Q: The target is an XRE-family HTH domain DNA-binding transcriptional regulator from Flavobacteriaceae.

Target sequence: MRMQYNRIKSVLEEKEISQKKLSDLMGVSVVTINYWCNQKSQPSIRTLFEISKILEVTPDQLINNKIG

Starting antibody Fv, numbered sequentially along each chain (H: heavy, L: light): VH: EVQLQQSGVELVRAGSSVKMSCKASGYTFTFNPMNWVKQRPGQGLEWIGYNYMNDPLTAYNEKFKGKTTLTVDKSSSTAYMQLRSLTSEDSAVYFCARTETSRLLRLKEYWGQGTTLTVSS VL: DIQMTQIPSSLSASLGDRVSISCRASQDIFDFLNWYQQKPDGTIKLLIYFASRLHSGVPSRFSGSGSGTDYSLTISNLEQEDIATYFCQQVVLPPYTFGGGTKLEIK

Predicted starting complex, target first:
């Protein structure tokens, strides 16, 4: 089972925003968005801040802070 | 539209505990965290922490970690803050605040009216 | 912790004036800065989020600007209802620290 480091998928679901829509807003391939959502890769910190601003959440809402 | 209704004025003795509430109404339950803020008389604002309504995720300002416990009751859409081992330093107004973005990228932030806590010897 | 320094601590101005309030962070906060208004009755409202985005229902005479460590709230054409204390807050990293506040009075 892949560790859930980022909360991008959760936030997209709660805001009813598709991965395709985020792809369009960021100018990043939908495959890359899918990889982030499924924890196959992680965005850089700079990219995480960009996602935060697009989705209008704080950066720590995009991070699973219970991973210990 | 979301409204946050906080519990009423608290007058309590030093050394005791108090549990205050923040009830969300006029909306469906959301995933966004409920934040808590302290304001002493004539002082600025201090962020205490947050707790998510849908997830068991919590963050605390280290300054308040041994003083406070944040909990939620999803069935009543109510967040709670418990303060323990009360001293005069805990006398303040306590606010809750939360955001909602369910209308696509349109952040709305809501604040409760504040709960005034007075701690007496 | 990221420290937020807010200047001035108090401000007196006339109706119709344009005023600016400064907020400086101890490190880069990447535009994750909110501005709040606290009315004399104690009620708090968000004015500006993420440095420059106007919160819903806030008059356009309020604006936010800045980047990096230096940010400003500008209020154009001051009105009586603008009597309040204004706070900045960084929201990049917990703890989400506030500036010390600016009390605005109308003479």
């Amino acid at each position: 089972m892949r560790m859930q480091y980022n909360r991008i998928k959760s936030v997209l679901e709660e805001k009813e925003i598709s991965q395709k829509k985020l792809s369009d807003l960021m100018g990043v391939s939908v495959v890359t968005i899918n990889y982030w959502c499924n924890q196959k890769s992680q965005p850089s910190i700079r990219t995480l801040f960009e996602i935060s601003k697009i989705l209008e959440v704080t950066p720590d809402q995009l991070i699973n802070n219970k991973i210990g | 539209e979301v409204q946050l209704q906080q519990s009423g004025v608290e007058l309590v003795r030093a050394g005791s505990s108090v549990k205050m509430s923040c009830k969300a109404s006029g909306y469906t339950f959301t995933f966004n965290p409920m934040n808590w803020v302290k304001q002493r008389p004539g002082q600025g604002l201090e962020w205490i922490g947050y707790n998510y309504m849908n997830d068991p995720l919590t963050a605390y300002n280290e300054k308040f970690k041994g003083k406070t416990t944040l909990t939620v009751d999803k069935s009543s859409s109510t967040a709670y803050m418990q303060l323990r081992s009360l001293t005069s330093e805990d006398s303040a107004v306590y606010f809750c605040a939360r955001t909602e973005t369910s209308r696509l990228l349109r952040l709305k932030e809501y604040w409760g009216q504040g709960t005034t806590l007075t701690v007496s010897s | 912790d990221i420290q937020m320094t807010q200047i001035p601590s108090s401000l007196s101005a006339s109706l119709g004036d344009r005023v600016s309030i400064s907020c400086r962070a101890s490190q880069d906060i990447f535009d994750f800065l909110n501005w709040y208004q606290q009315k004399p009755d104690g009620t708090i409202k968000l004015l500006i989020y993420f440095a420059s985005r106007l919160h819903s229902g806030v008059p356009s005479r309020f604006s936010g600007s800045g980047s990096g460590t230096d940010y400003s709230l500008t209020i154009s054409n001051l009105e009586q209802e603008d009597i309040a204390t204004y706070f900045c807050q960084q929201v990049v990293l917990p703890p989400y620290t506030f500036g010390g506040g600016t009390k605005l009075e109308i003479k």

A: All structures and binding effects here are model predictions, and experiments might show something different.

Q: With H:R106S, would the binder hold the target more firmly?

A: No, far less firmly, by prediction. Arginine and serine at this CDR-H3 position both only graze target E56, so the local contacts don't explain it. Elsewhere, H:Y50 loses its hydrogen bond to target N65 and H:Y52 leaves target R7.

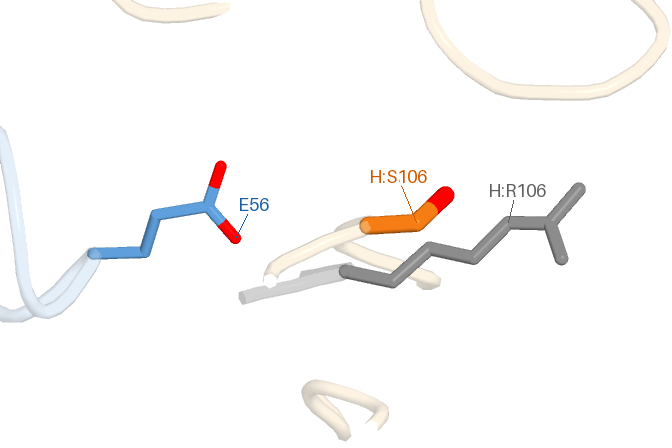
H:R106S near target E56, with the old side chain gray, the new one orange and target residues blue. These views use one predicted model apiece and draw its polar contacts as dashes; the text follows the consensus of the predictions, so the two can differ.

Q: Would ordering H:L57E give me a better binder?

A: No, a much worse one is predicted. The CDR-H2 leucine rests against target R7 and K66. Glutamate keeps K66 and hydrogen-bonds to target N65, but H:D55 loses its salt bridge to R7, and H:Y50 its contacts with target D60 and N65. Another negative charge may be unwelcome near H:D55 and target D60.

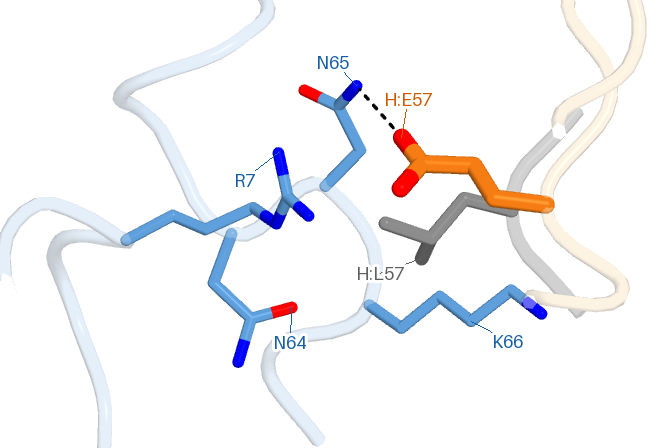
H:L57E with target R7, N64, N65 and K66.

Q: Is L:F50W beneficial, detrimental or neutral?

A: Strongly detrimental in the model. The CDR-L2 phenylalanine lies against target K53 and E56; tryptophan keeps both and adds target V57. The larger ring may fit awkwardly, though the contacts don't show why it loses.

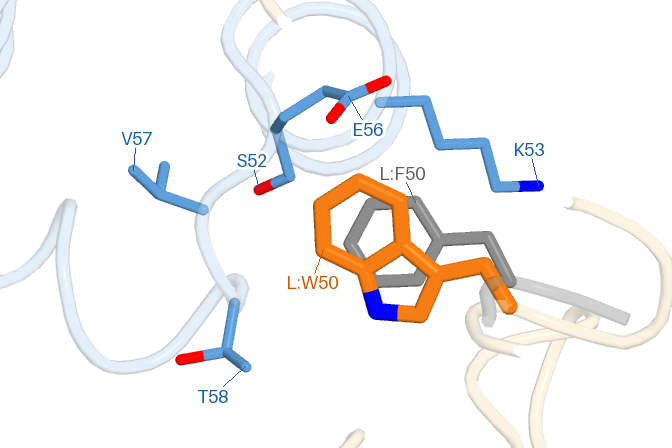
L:F50W with target S52, K53, E56, V57 and T58.

Q: Does H:L57R + L:D31G weaken binding?

A: No, predicted binding is stronger, and this becomes the baseline. Arginine stays against target R7 despite their like charges, while glycine in CDR-L1 gives up a salt bridge to target K53. H:P33, H:Y50 and H:Y52 lose contacts too. None of this explains the gain, and neither edit can be credited alone.

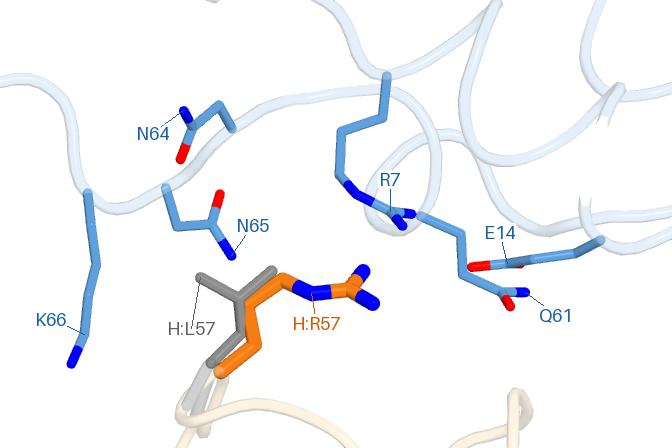
H:L57R with target R7, E14, Q61, N64, N65 and K66.

Q: Would H:R106S + L:F30L tighten the hold?

A: No, the modelled hold is far looser. Leucine in CDR-L1 preserves phenylalanine's contact with target F49 and backbone hydrogen bond to target K53, while serine again only brushes target E56. H:R106S is costly alone on the starting design, making it the likelier cause.

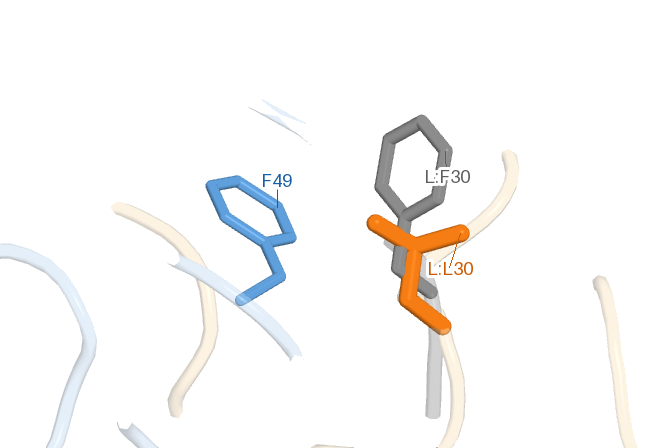
L:F30L beside target F49.

Q: Would I get a better binder by ordering H:E100P?

A: No, a worse one is expected. Neither residue steadily touches the target. Proline may constrain CDR-H3 and shift the fit: H:Y50 stops resting on target D60, and L:V92 on target F49, although new hydrogen bonds form elsewhere.

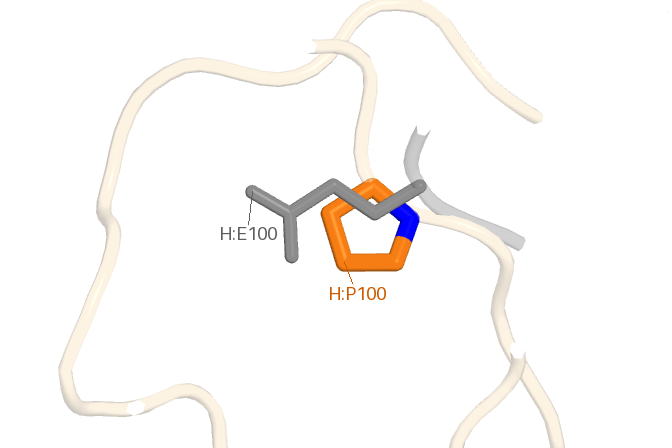
H:E100P, with no target residue close enough to draw.

Q: Which label suits L:S52D: beneficial, detrimental or neutral?

A: Neutral, as predicted. This CDR-L2 position makes no lasting target contact before or after, so the added charge probably has little to act on.

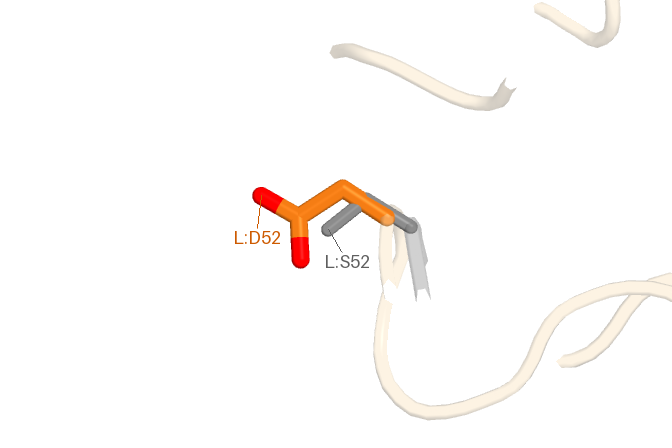
L:S52D, with no target residue near enough to show.

Q: Does L:Y49P make a weaker binder?

A: Yes, much weaker in the prediction. This framework tyrosine both lies against target E56 and hydrogen-bonds to it. Proline does neither and may distort the backbone leading into CDR-L2, where L:R53 loses its packing against target K53.

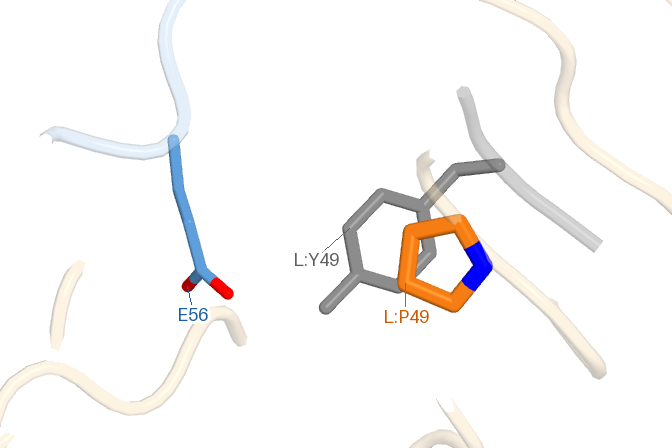
L:Y49P with target E56.

Q: Would the binder grip more firmly with H:L104P?

A: No, the computed grip is about the same. Neither leucine nor proline engages the target here, and this part of CDR-H3 seems to tolerate proline better than H:100 does.

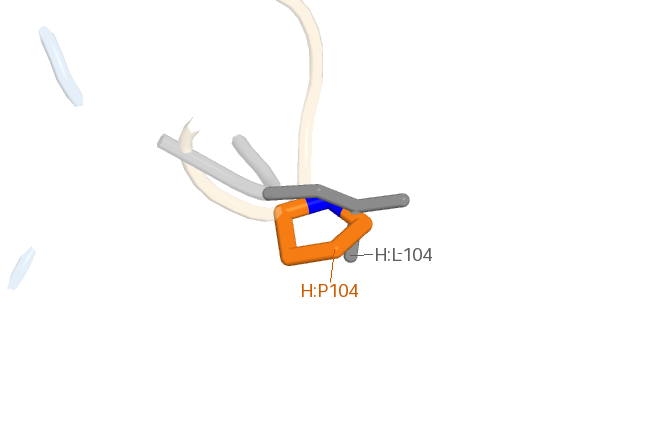
H:L104P, with no target residue within drawing range.

Q: Would ordering H:R103K get me something better?

A: No, the model gives an equivalent binder. Lysine retains the CDR-H3 arginine's salt bridge to target E16 and also leans against it, a conservative exchange of positive side chains.

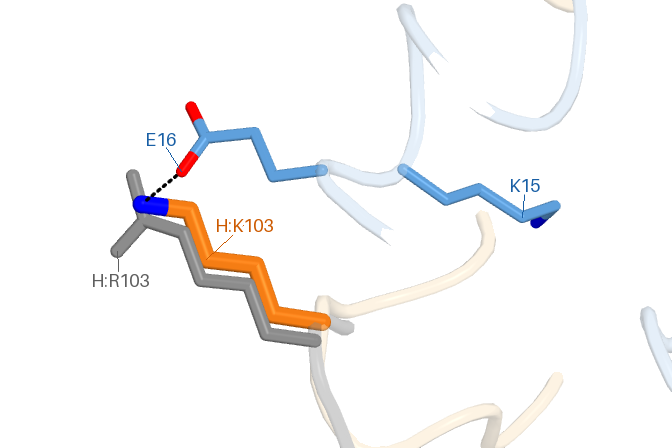
H:R103K with target K15 and E16.

Q: How would you label H:R57Q?

A: Neutral for predicted binding. Glutamine removes the like-charge pairing with target R7, hydrogen-bonds to the backbone of target I63 and touches target N65, while H:Y52 now bonds to R7. Positive charge at H:57 therefore seems optional.

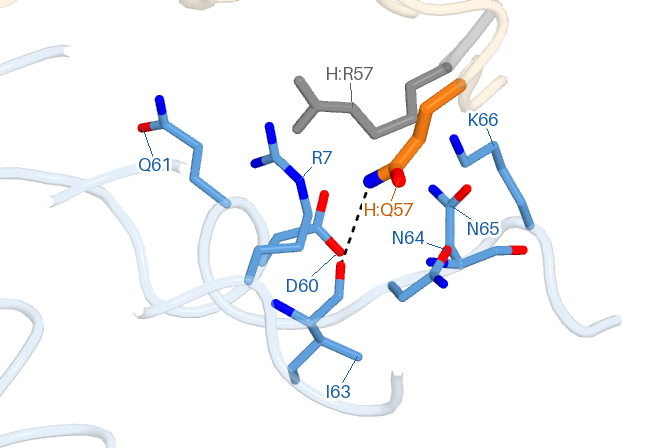
H:R57Q with target R7, D60, Q61, I63, N64, N65 and K66.

Q: Is the binder weaker with L:F32W + L:Y96L?

A: Yes, it is predicted to be far weaker, and its placement is too uncertain to read new contacts. In the baseline, L:F32 of CDR-L1 nestles among target F49, S52, K53 and P59, while L:Y96 of CDR-L3 skims target T58 and D60. Tryptophan may crowd its site, but the edits can't be separated.

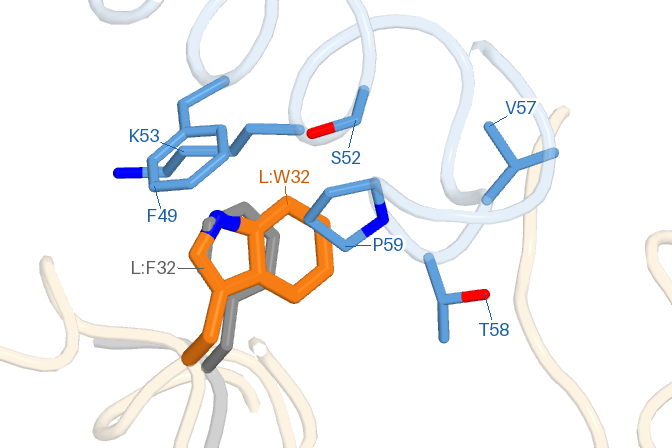
L:F32W with target F49, S52, K53, V57, T58 and P59.

Q: Would L:Y49R give a firmer hold?

A: No, a far looser one is expected. Arginine makes a salt bridge to target E56 in place of tyrosine's packing and hydrogen bond, and H:L107 loses its backbone bond to E56. With proline also losing here, tyrosine's shape and bonding seem to matter more than opposite charge.

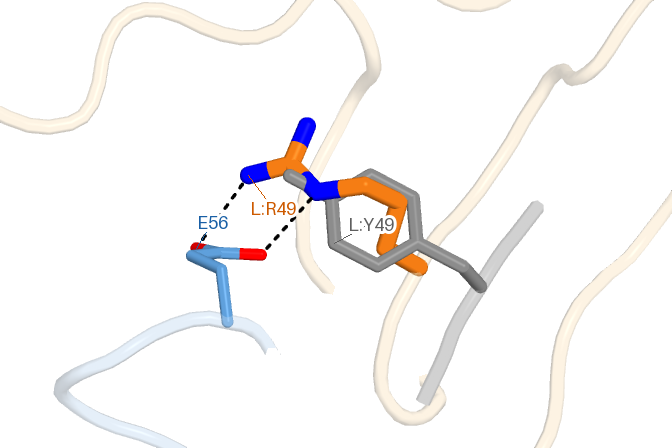
L:Y49R beside target E56.

Q: If I order H:F31Y, is it a better binder?

A: No, an equivalent one by prediction. Either ring at this CDR-H1 position sits against target E14, and the added hydroxyl finds no evident partner.

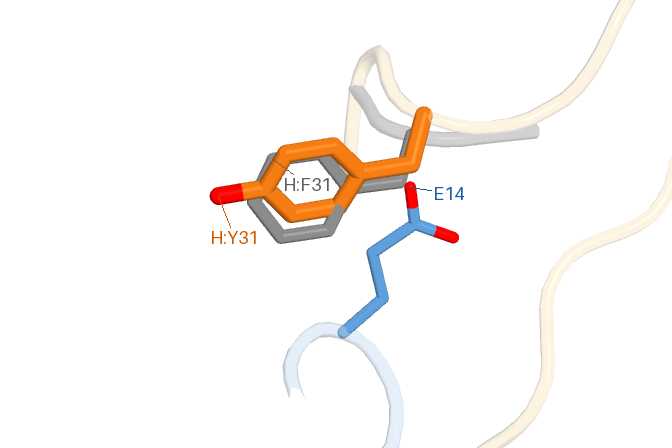
H:F31Y beside target E14.

Q: Beneficial, detrimental or neutral: L:F30E + L:F32D?

A: Heavily detrimental in the model, which finds no reliable binding position. Both baseline rings touch target F49, and L:F32 also meets target S52, K53 and P59. Acids probably suit this partly hydrophobic patch poorly despite the nearby lysine, though each edit's share is unknown.

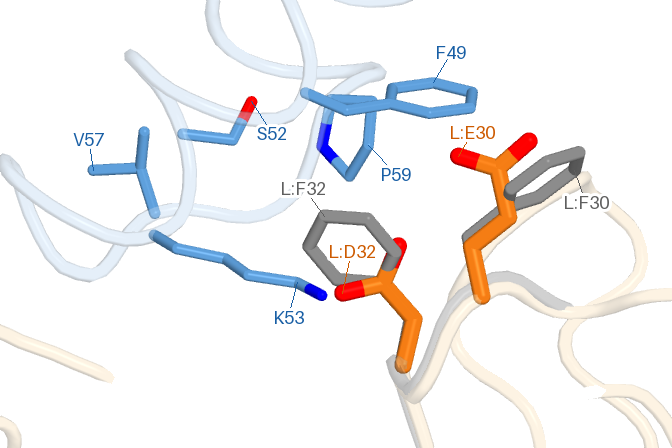
L:F30E + L:F32D, laid onto the baseline's pose, with target F49, S52, K53, V57 and P59.

Q: Does H:Y52N weaken the binder?

A: No, it strengthens predicted binding and joins the baseline. The CDR-H2 tyrosine only grazes target Q61, whereas asparagine hydrogen-bonds to it. The smaller residue may also let CDR-H1 settle closer: H:T30 now bonds to the backbone of target E14, and H:F31 reaches target K15 and V57.

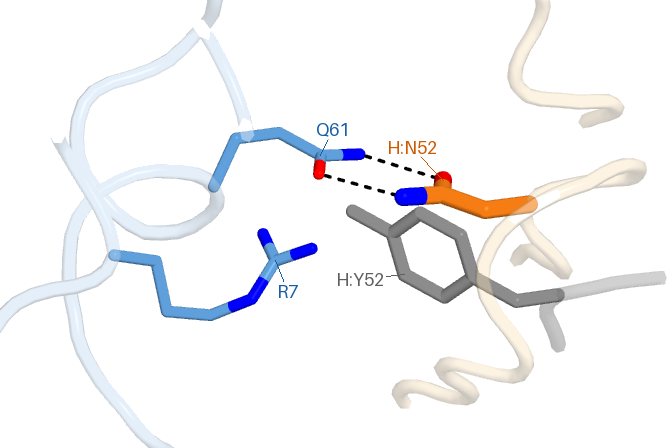
H:Y52N with target R7 and Q61.

Q: Would the target be held more firmly with H:T30K + H:R103F?

A: No, about as firmly, the model says. Lysine rests against target E14 in place of threonine's hydrogen bond, and phenylalanine abandons the salt bridge to target E16. Neither bond looks essential, though the edits could offset each other.

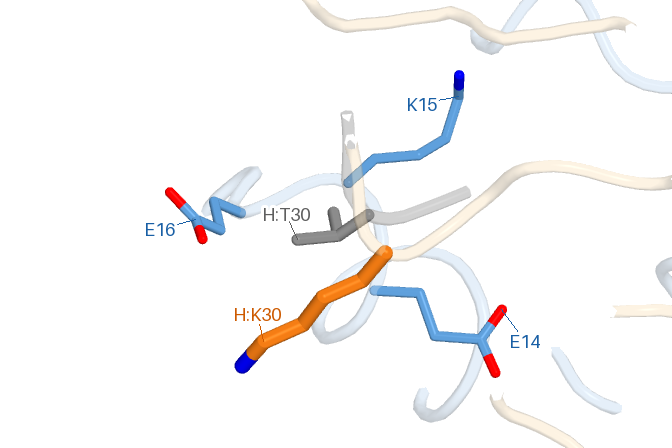
H:T30K with target E14, K15 and E16.

Q: Would ordering H:T58Y + L:Y49R give me a better binder?

A: No, a far worse one is predicted. H:58, in CDR-H2, loses its backbone hydrogen bond to target N65, and L:49 again trades tyrosine's contacts for a salt bridge to target E56. The recently gained CDR-H1 contacts disappear too. L:Y49R is damaging alone on the previous baseline, so H:T58Y's part is unclear.

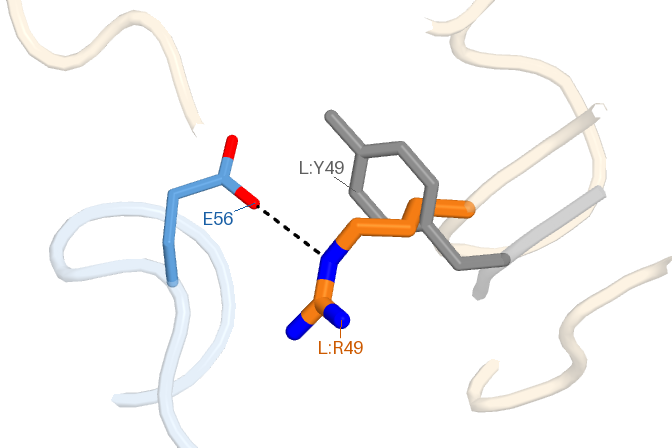
L:Y49R with target E56.

Q: Which design is best overall?

A: The one carrying H:Y52N + H:L57R + L:D31G. It is predicted to bind far better than the start, with a confidently modelled interface.

Its sequence: VH: EVQLQQSGVELVRAGSSVKMSCKASGYTFTFNPMNWVKQRPGQGLEWIGYNNMNDPRTAYNEKFKGKTTLTVDKSSSTAYMQLRSLTSEDSAVYFCARTETSRLLRLKEYWGQGTTLTVSS VL: DIQMTQIPSSLSASLGDRVSISCRASQDIFGFLNWYQQKPDGTIKLLIYFASRLHSGVPSRFSGSGSGTDYSLTISNLEQEDIATYFCQQVVLPPYTFGGGTKLEIK

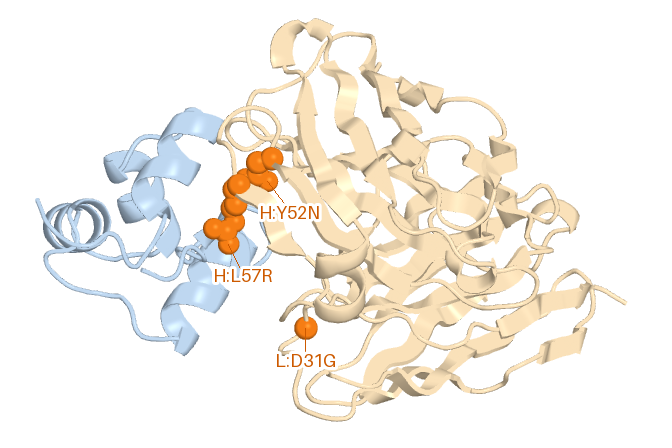
The whole final complex, with the target pale blue, the binder pale orange and side chains that differ from the start as orange spheres.

Q: What does this target want from a binder?

A: The predictions favor keeping the light chain's aromatic residues: L:F30 and L:F32 against the patch around target F49, L:F50 against target K53 and E56, and L:Y49 on E56, which L:R53 and H:L107 also hold. L:Y96 and H:Y50 supply hydrogen bonds around target T58, D60 and Q61.

On the heavy chain, they favor a small polar asparagine at H:52 for target Q61 and an aromatic ring at H:31 beside target E14. H:57 accepts arginine or glutamine; in the final model, arginine forms a salt bridge to target D60 and hydrogen-bonds to target N65. H:103, H:104 and L:52 tolerate the changes tried.

They disfavor glutamate at H:57, serine at H:106, proline at H:100, proline or arginine at L:49, and tryptophan at L:50. The pairs L:F30E + L:F32D and L:F32W + L:Y96L are also best avoided. An added contact or salt bridge does not by itself mean better predicted binding.